# A nanobody against a MazG domain: worked steps across the interface

The target is the MazG nucleotide pyrophosphohydrolase domain-containing protein from Eubacteriales.

Target sequence: MEIRELVQKAHTNAREKGFWQDYDRALDLQNENNAIATRLMLIVSELSEALEALRKDDLDNFQEELADTAIRLADLSGGLGIDLEIEIIKKMEKNQNRPYKHGKQF

Starting nanobody, with both chains numbered sequentially from their first residue: QVQLQESGGGLVQPGGSLRLSCAASGSISSFNAVGWYRQPPGKQREWVATILSFGMLLYADSVKGRFAISRDNAKNTVYLQMNDLKPEDTAVYYCNARRINSSSWGQGTQVTVSS

Folding the sequences together gives this model.
């Protein structure tokens, strides 16, 4: 599955389930930042679930929470009209050209 | 600051068709998304359709199969083809062009579906 396909499927499903109605209303008030911030925190919430899964040695749930994180990130990118695939390609090229350890210890 | 101007509204009978245009004063391709919203009489503005910067098309359930959104980057214009129009489609239709956390609205164009 290509990244653009993931973005399209994740966001289409989220819209079909009504998860973007708050964002659409926020556009009317020109207050999109709150809806964006909520989605950022939901992504953090999935990573927190992954951490708890790791602490409990629940590796199946850990893998599931990583998948949930990726799906939420893809959905957000689609909702904001961000071409996540091209942004990843650009960033990977930039990272490839960095010095060893970016001139840093890690 | 991009200015948006909607056009193509009017009075049409049920079952009829209209094509709305949203012309931008600058490059439409610089936006992350361009969408159509509508405000029925006495109701809140509601989402209708969106075209994303990478070509993905999205539609509200109430208009799927009847409406089609498209973009002509050379003309800096987004279109909404509305087919099989119904009385509940009566509304002022607005174009919205947005970047990540900001947007611009057009002035709106009236669509009236009445026998």
């Amino acid at each position: 599955m290509e990244i653009r396909e993931l973005v399209q499927k994740a966001h289409t499903n989220a819209r079909e389930k009504g998860f973007w109605q708050d964002y659409d209303r926020a556009l009317d008030l020109q207050n999109e930042n709150n809806a964006i911030a909520t989605r950022l925190m939901l992504i953090v919430s999935e990573l927190s679930e992954a951490l708890e899964a790791l602490r409990k040695d629940d590796l199946d749930n850990f893998q599931e929470e990583l998948a949930d994180t990726a799906i939420r990130l893809a959905d957000l990118s689609g909702g904001l009209g961000i071409d996540l695939e091209i942004e990843i390609i650009k960033k990977m090229e930039k990272n490839q050209n960095r010095p060893y350890k970016h001139g840093k210890q890690f | 600051q991009v200015q948006l101007q909607e056009s193509g509204g009017g009075l049409v009978q049920p079952g009829g068709s209209l094509r709305l245009s949203c012309a931008a004063s600058g490059s439409i391709s610089s936006f992350n998304a361009v969408g159509w919203y509508r405000q029925p009489p006495g109701k809140q503005r509601e989402w209708v359709a969106t075209i994303l910067s990478f070509g993905m098309l999205l539609y509200a359930d109430s208009v799927k199969g009847r409406f089609a959104i498209s973009r002509d980057n050379a003309k800096n214009t987004v279109y909404l083809q509305m087919n099989d129009l119904k009385p509940e489609d009566t509304a002022v239709y607005y174009c919205n062009a947005r970047r990540i956390n900001s947007s611009s609205w057009g002035q709106g164009t009236q669509v009236t579906v009445s026998s």

Every structure and every verdict below is computed; no affinity has been measured.

## CDR2 and CDR3 across the target's surface

Problem. Step 1 makes four substitutions in the starting design: L52Y, F54R and L58Q in CDR2, and N101I in CDR3. Do they improve predicted complementarity at the interface with the target?

Solution. No, predicted binding worsens by a large margin, and the starting design remains the best design so far. There, L52 lies against the target's G78 and G81, F54 covers V7, G81, I82 and D83, L58 meets H11, and N101 only grazes E32, N33 and I36. The modelled variant settles into no reliable pose, so there are no new contacts to compare. Trading the nonpolar F54 and L58 for polar side chains may contribute, but the four substitutions cannot be separated.

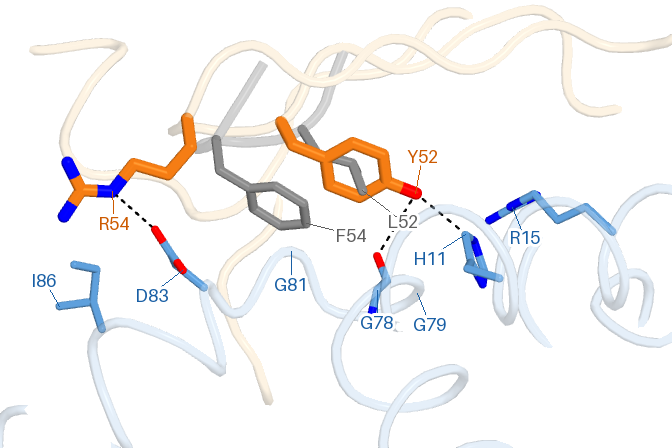
Close-up of F54R and L52Y near the target's H11, R15, G78, G79, G81, D83 and I86, with old side chains gray, new ones orange and target residues blue. Dashes in these pictures mark polar contacts in a single prediction; only those that persist from model to model count as bonds in the text.

Problem. Step 2 returns to the starting design and substitutes F54T and L58S in CDR2 and R98H and N101K in CDR3. I'm curious whether this set is predicted to hold the target more firmly than the best design so far.

Solution. No, much less firmly, by prediction, and the set is dropped. Before the change, R98 hydrogen-bonds to the target's Y23 and to the backbone of G79, and lies against Y23 and L27, although its positive charge sits near that of R15. Again the model gives no trustworthy placement. Threonine and serine offer less nonpolar surface than F54 and L58, a plausible part of the loss, but H98 and K101 may share the blame.

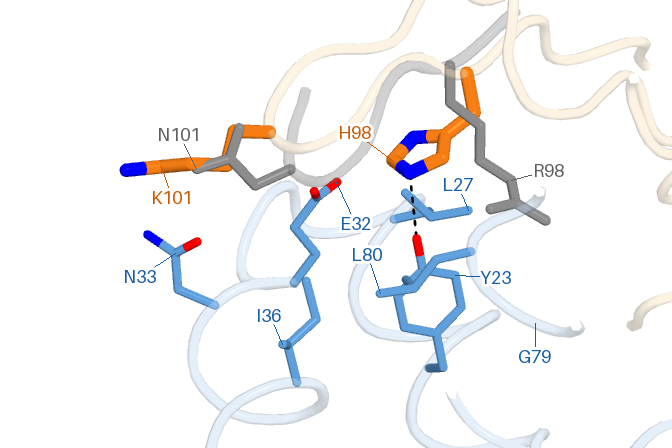
Close-up of R98H and N101K near the target's Y23, L27, E32, N33, I36, G79 and L80.

Problem. Step 3 substitutes I100L and S103T, both in CDR3. Classify the variant as predicted to be affinity-enhancing, affinity-reducing or neutral toward the target.

Solution. Affinity-reducing, by prediction, so the starting design stays in place. I100 rests on the target's I82, whereas L100 rests on L80 instead. S103 hydrogen-bonds to E32, whereas T103 makes only slight contact with L27, Q30 and E32. The lost hydrogen bond is a likely reason, though the shift at position 100 could also matter.

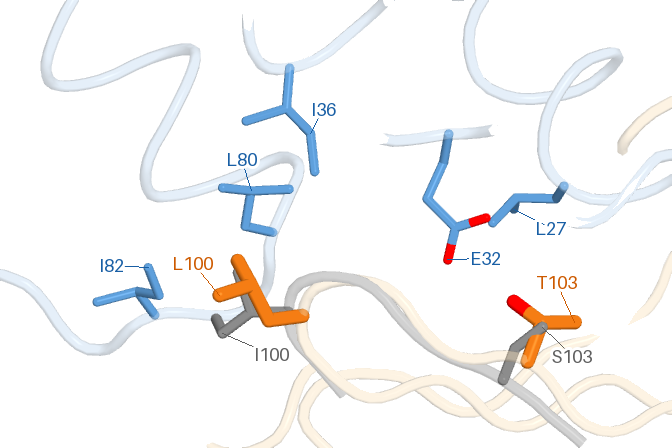
Close-up of I100L and S103T near the target's L27, E32, I36, L80 and I82.

## CDR2 beside G78 to D83

Problem. Step 4 substitutes S53Y and F54A, neighbours in CDR2. Do they improve predicted complementarity with the target?

Solution. No, predicted binding worsens, and neither is kept. S53 hydrogen-bonds to the backbone of the target's G81; Y53 merely brushes G81 and D83. F54 has broad contact with V7, G81, I82 and D83, while A54 has no lasting contact at all. The binder's R98 also moves out of its close approach to R15, yet that does not rescue the design. Alanine is probably too small to replace the phenylalanine's surface, though Y53 changes at the same time.

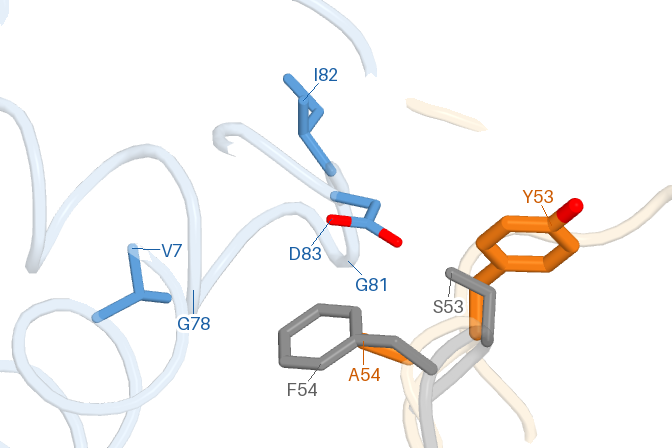
Close-up of F54A and S53Y near the target's V7, G78, G81, I82 and D83.

Problem. Step 5 substitutes F54Y in CDR2 and N101G in CDR3. I would like to know whether the pair is predicted to leave the target bound more firmly than the best design so far.

Solution. No, less firmly, according to the prediction, so the starting design is retained. Y54 still covers the target's G81, I82 and D83 but loses V7. G101 grazes E32, N33 and I36 just as N101 does. Elsewhere, the binder's N32 loses its hydrogen bond to the backbone of G81, which may explain part of the decline. The pair does not show which substitution is responsible.

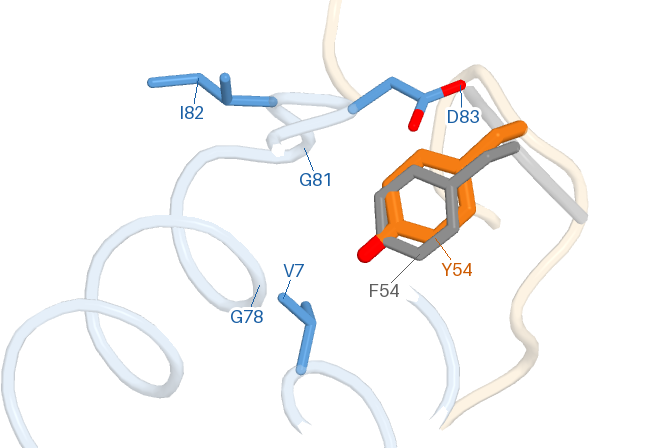
Close-up of F54Y near the target's V7, G78, G81, I82 and D83.

Problem. Step 6 makes a single substitution in CDR2, L52P. Classify its predicted effect as affinity-enhancing, affinity-reducing or neutral.

Solution. Affinity-reducing, in the model's estimate, and L52 stays. The leucine lies against the target's G78 and G81; the proline has only light contact with G81. As nothing else is substituted, the decline belongs to L52P. Proline also restricts the backbone, which may suit this loop poorly, although the contacts alone cannot confirm it.

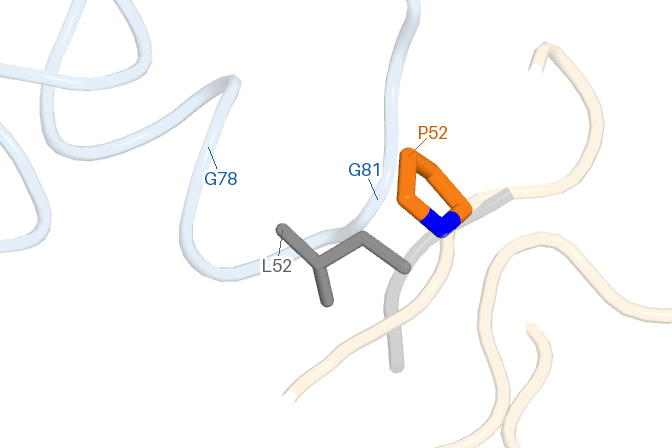
Close-up of L52P near the target's G78 and G81.

Problem. Step 7 substitutes M56I in CDR2. Does it improve predicted complementarity with the target?

Solution. No, predicted binding is about unchanged, and the starting design is kept. M56 touches the target's Q8 and H11; I56 keeps Q8 and gives up H11. The binder's L52 also loses its contact with G81. Isoleucine is still nonpolar, which may be enough to preserve the useful part of this contact.

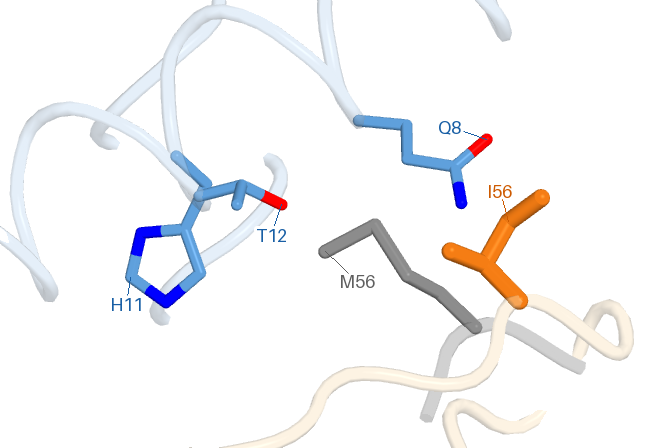
Close-up of M56I near the target's Q8, H11 and T12.

Problem. Step 8 substitutes F54N in CDR2 and N101G in CDR3. I'm curious whether the result is predicted to grip the target more firmly than the best design so far.

Solution. No, far less firmly, by prediction, and it is set aside. N54 touches only D83 of the four target residues F54 covers. G101 keeps the same faint contacts as N101, and the binder's N32 loses its hydrogen bond to the backbone of G81. Step 5 has the same N101G and the same N32 loss but falls less, so asparagine looks worse than tyrosine at position 54. Its small, polar side chain probably covers too little here.

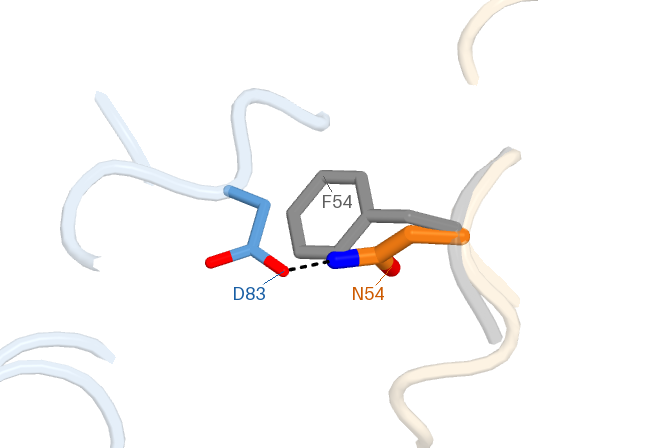
Close-up of F54N near the target's D83, with the old binder laid onto the new pose.

## CDR3 between Y23 and I36

Problem. Step 9 substitutes F54Y in CDR2 with R98I, R99K and N101G in CDR3. Classify the variant as predicted to be affinity-enhancing, affinity-reducing or neutral.

Solution. Neutral, or close to it, by prediction, so the starting design still stands. Y54 touches the target's R4 and D83. I98 lies against L27 and L80 but gives up R98's hydrogen bonds to Y23 and the backbone of G79. K99 grazes E32, where R99 has no steady contact, and G101 still grazes E32 and N33. Removing the positive charge beside R15 may offset some lost bonds, but this mixed set cannot prove it.

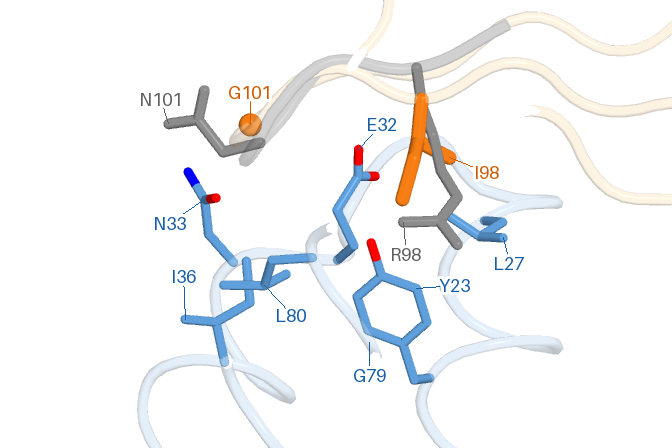
Close-up of R98I and N101G near the target's Y23, L27, E32, N33, I36, G79 and L80.

Problem. Step 10 substitutes L52A and F54Y in CDR2, and R98Q and N101G in CDR3. Do these improve predicted complementarity with the target?

Solution. Yes, predicted binding improves, and all four are carried forward. Q98 keeps the hydrogen bond to the target's Y23 and the contact with L27, without R98's positive charge near R15. That is a plausible benefit, despite the lost bond to the backbone of G79. Y54 covers G81, I82 and D83, while A52 barely reaches G81 and G101 keeps its light contacts. The binder's N32 and S53 lose hydrogen bonds to the backbone of G81, but the backbone of S103 gains one to E32. F54Y and N101G fare worse as a pair in step 5, so the gain depends on the wider set; L52A and R98Q are not separated.

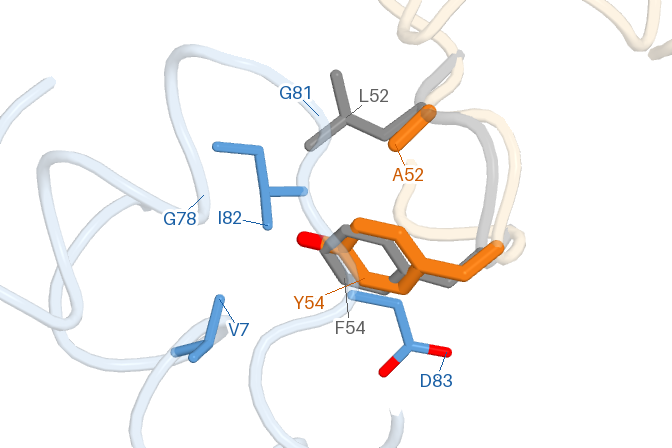
Close-up of F54Y and L52A near the target's V7, G78, G81, I82 and D83.

Problem. Step 11 builds on that design with G101K and S102H in CDR3. I wonder whether they are predicted to leave the target bound more firmly than the best design so far.

Solution. No, less firmly, by prediction, and G101 and S102 remain. K101 gains contact with the target's N33, while H102 only skims E32, as S102 does. Meanwhile Y37 loses a hydrogen bond to D24, and the backbone of S103 loses one to E32. Those losses may outweigh the added contact, but the two substitutions remain entangled.

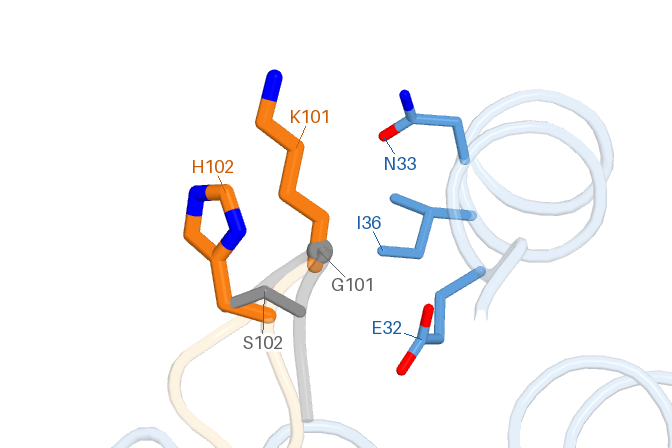
Close-up of G101K and S102H near the target's E32, N33 and I36.

Problem. Step 12 substitutes N96Y in CDR3. Classify its predicted effect on affinity: enhancing, reducing or neutral?

Solution. Strongly affinity-reducing, by prediction, so N96 is kept. N96 makes only slight contact with the target's L27, and Y96 makes none that lasts. The binder's I100 also loses L80. These changes scarcely account for so large a fall. Tyrosine's greater bulk may disturb the loop, but that is an inference; the verdict itself belongs to this one substitution.

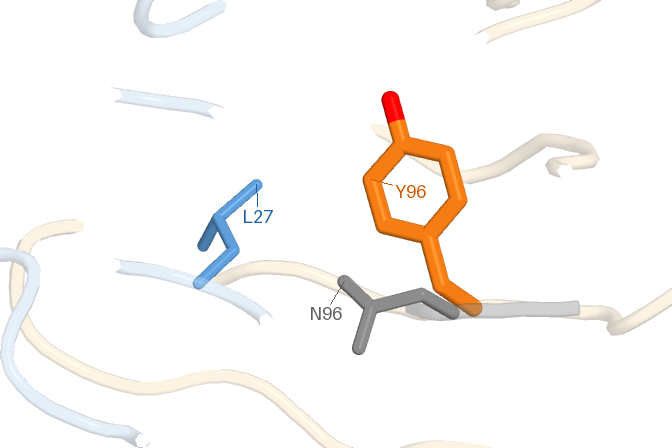
Close-up of N96Y near the target's L27.

## CDR1 and CDR3 around L80 and E32

Problem. Step 13 substitutes A33Q in CDR1. Does it improve predicted complementarity with the target?

Solution. Yes, predicted binding improves, and Q33 joins the best design so far. A33 has no steady contact, whereas Q33 hydrogen-bonds to the backbone of the target's G79 and G81 and lies against L80 and G81. Some contacts disappear elsewhere, including Y37's hydrogen bond to D24. Glutamine's longer, polar side chain probably supplies the gain, and here the credit goes to a single substitution.

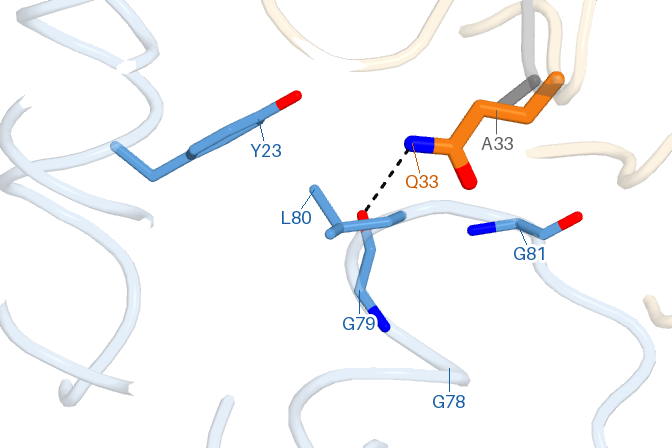
Close-up of A33Q near the target's Y23, G78, G79, L80 and G81.

Problem. Step 14 substitutes N96S and S103F in CDR3. I'm curious whether the pair is predicted to hold the target more firmly than the best design so far.

Solution. No, far less firmly, by prediction, and both are rejected. S103 now bonds to E32 through its side chain and to Q30 and E32 through its backbone. F103 loses all of these and lies against L27. S96 loses N96's faint contact with L27. Phenylalanine's side chain cannot hydrogen-bond to E32, a likely handicap, though N96S may contribute.

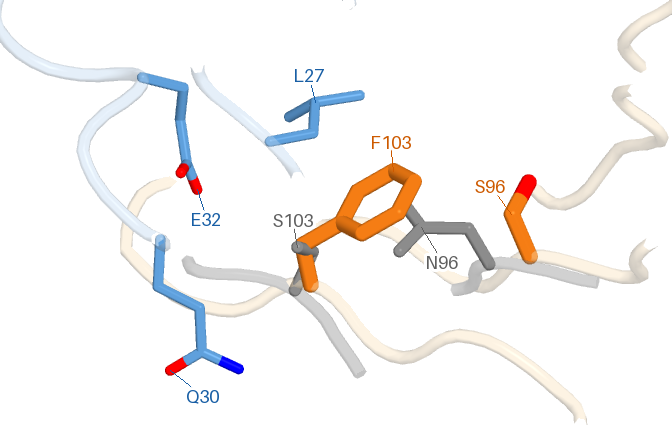
Close-up of S103F and N96S near the target's L27, Q30 and E32.

Problem. Step 15 substitutes Q33L in CDR1 and S103A in CDR3. Classify the variant as predicted to be affinity-enhancing, affinity-reducing or neutral.

Solution. Affinity-reducing, by prediction, so Q33 and S103 stay. L33 still lies against the target's L80 and G81 but loses the hydrogen bonds to the backbone of G79 and G81. A103 keeps a backbone hydrogen bond to E32, without the side-chain bond or the one to Q30. Neither new side chain can hydrogen-bond, which probably matters, but their shares are unknown.

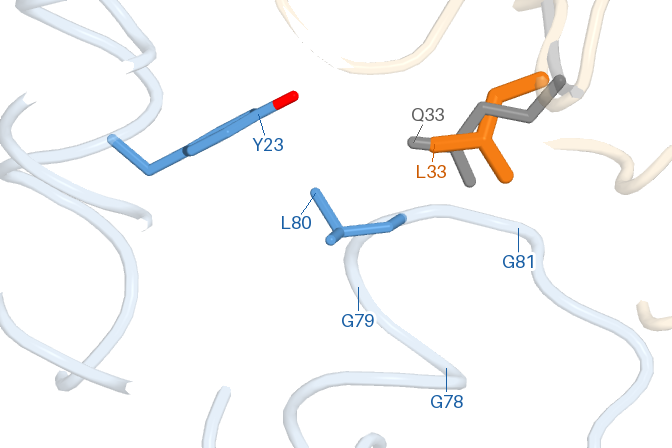
Close-up of Q33L near the target's Y23, G78, G79, L80 and G81.

## CDR2 and CDR1 beside H11 and G81

Problem. Step 16 substitutes A52V and S53H in CDR2, and N96I and I100L in CDR3. Do they improve predicted complementarity with the target?

Solution. No, predicted binding worsens, and none is adopted. V52 rests more fully on the target's G81, and H53 hydrogen-bonds to its backbone. I96 still only skims L27. L100, however, has just faint contact with I36 and L80, where I100 rests on L80 and I82. Q33 also loses its packing against L80 and G81. Weaker nonpolar contact may outweigh the local gains, but four substitutions leave the cause open.

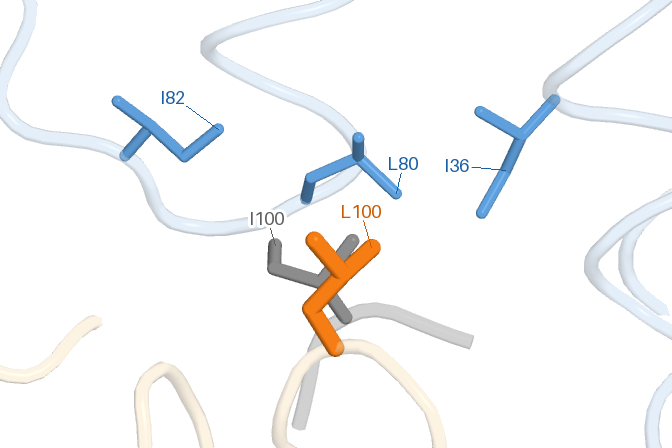
Close-up of I100L near the target's I36, L80 and I82.

Problem. Step 17 substitutes S53N and L58F, both in CDR2. I would like to know whether they are predicted to leave the target bound more firmly than the best design so far.

Solution. Yes, more firmly, by prediction, and both are carried forward. L58 touches only the target's H11, while F58 reaches Q8, H11 and G78. N53 loses S53's slight contact with G81, and the binder's M56 gains R4. Phenylalanine's larger nonpolar surface is the likelier source of the gain, although S53N is not tested alone.

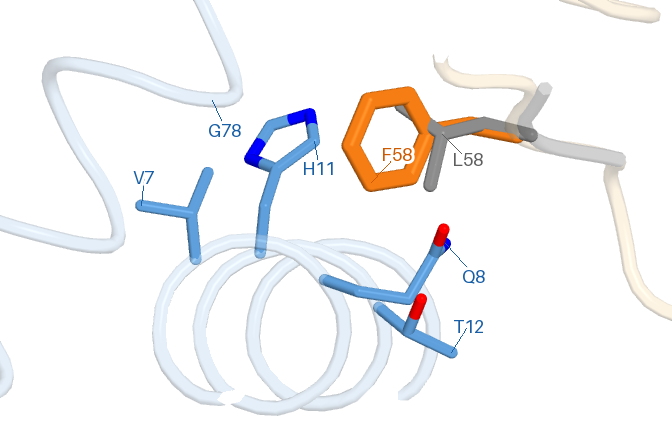
Close-up of L58F near the target's V7, Q8, H11, T12 and G78.

Problem. Step 18 substitutes N32L in CDR1. Classify its predicted effect on affinity: enhancing, reducing or neutral?

Solution. Neutral, or nearly so, by prediction, and N32 is retained. Both side chains lie against the target's G81. The binder's Y54 loses its hydrogen bond to the backbone of I82, without a clear penalty. N32 makes no hydrogen bond in the best design so far, which may be why leucine can stand in for it.

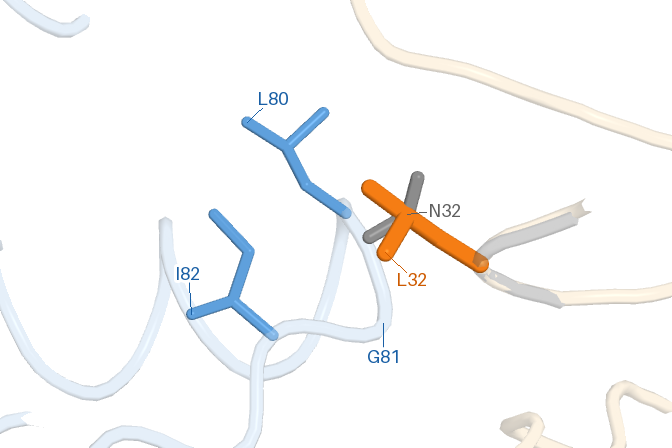
Close-up of N32L near the target's L80, G81 and I82.

The overall best is therefore the design from step 17, predicted to be far better than the start. It carries A33Q, L52A, S53N, F54Y, L58F, R98Q and N101G.

Final sequence: QVQLQESGGGLVQPGGSLRLSCAASGSISSFNQVGWYRQPPGKQREWVATIANYGMLFYADSVKGRFAISRDNAKNTVYLQMNDLKPEDTAVYYCNAQRIGSSSWGQGTQVTVSS

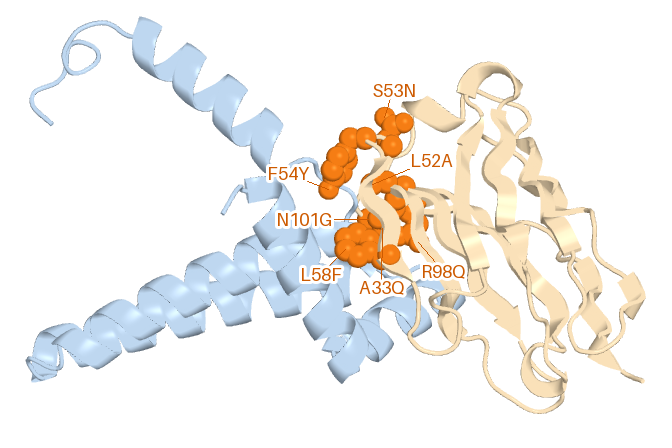
The whole final complex, with the target pale blue, the binder pale orange and the side chains that differ from the start shown as orange spheres.

## What this target wants from a binder

The predictions favor a binder that combines nonpolar cover with a few well-placed hydrogen bonds. Position 33 offers the clearest lesson: glutamine reaches the backbone of the target's G79 and G81, and the gain is its own. Position 54 favors a broad aromatic side chain over G81 to D83; alanine, asparagine, threonine and arginine all appear in losing sets. Position 58 favors a nonpolar side chain, with phenylalanine in the best design and serine and glutamine in failed ones.

In CDR3, a neutral, polar glutamine at 98 can bond to Y23 without adding charge near R15, though its benefit is never isolated. Serine at 103 suits E32; threonine, phenylalanine and alanine each accompany a decline. Isoleucine at 100 looks preferable to leucine, again only from combined substitutions. Asparagine at 96 is best left alone, since tyrosine by itself is predicted to be very costly.

Positions 32 and 56 look more forgiving of the nonpolar swaps tried. At 52, proline is best avoided, while alanine is acceptable within an improved set. Glycine at 101 is likewise acceptable there, whereas lysine and isoleucine appear only in losing sets. In the framework, R45 pairs with the target's D28 and K64 with E16; neither is tested, so keeping both is the cautious choice.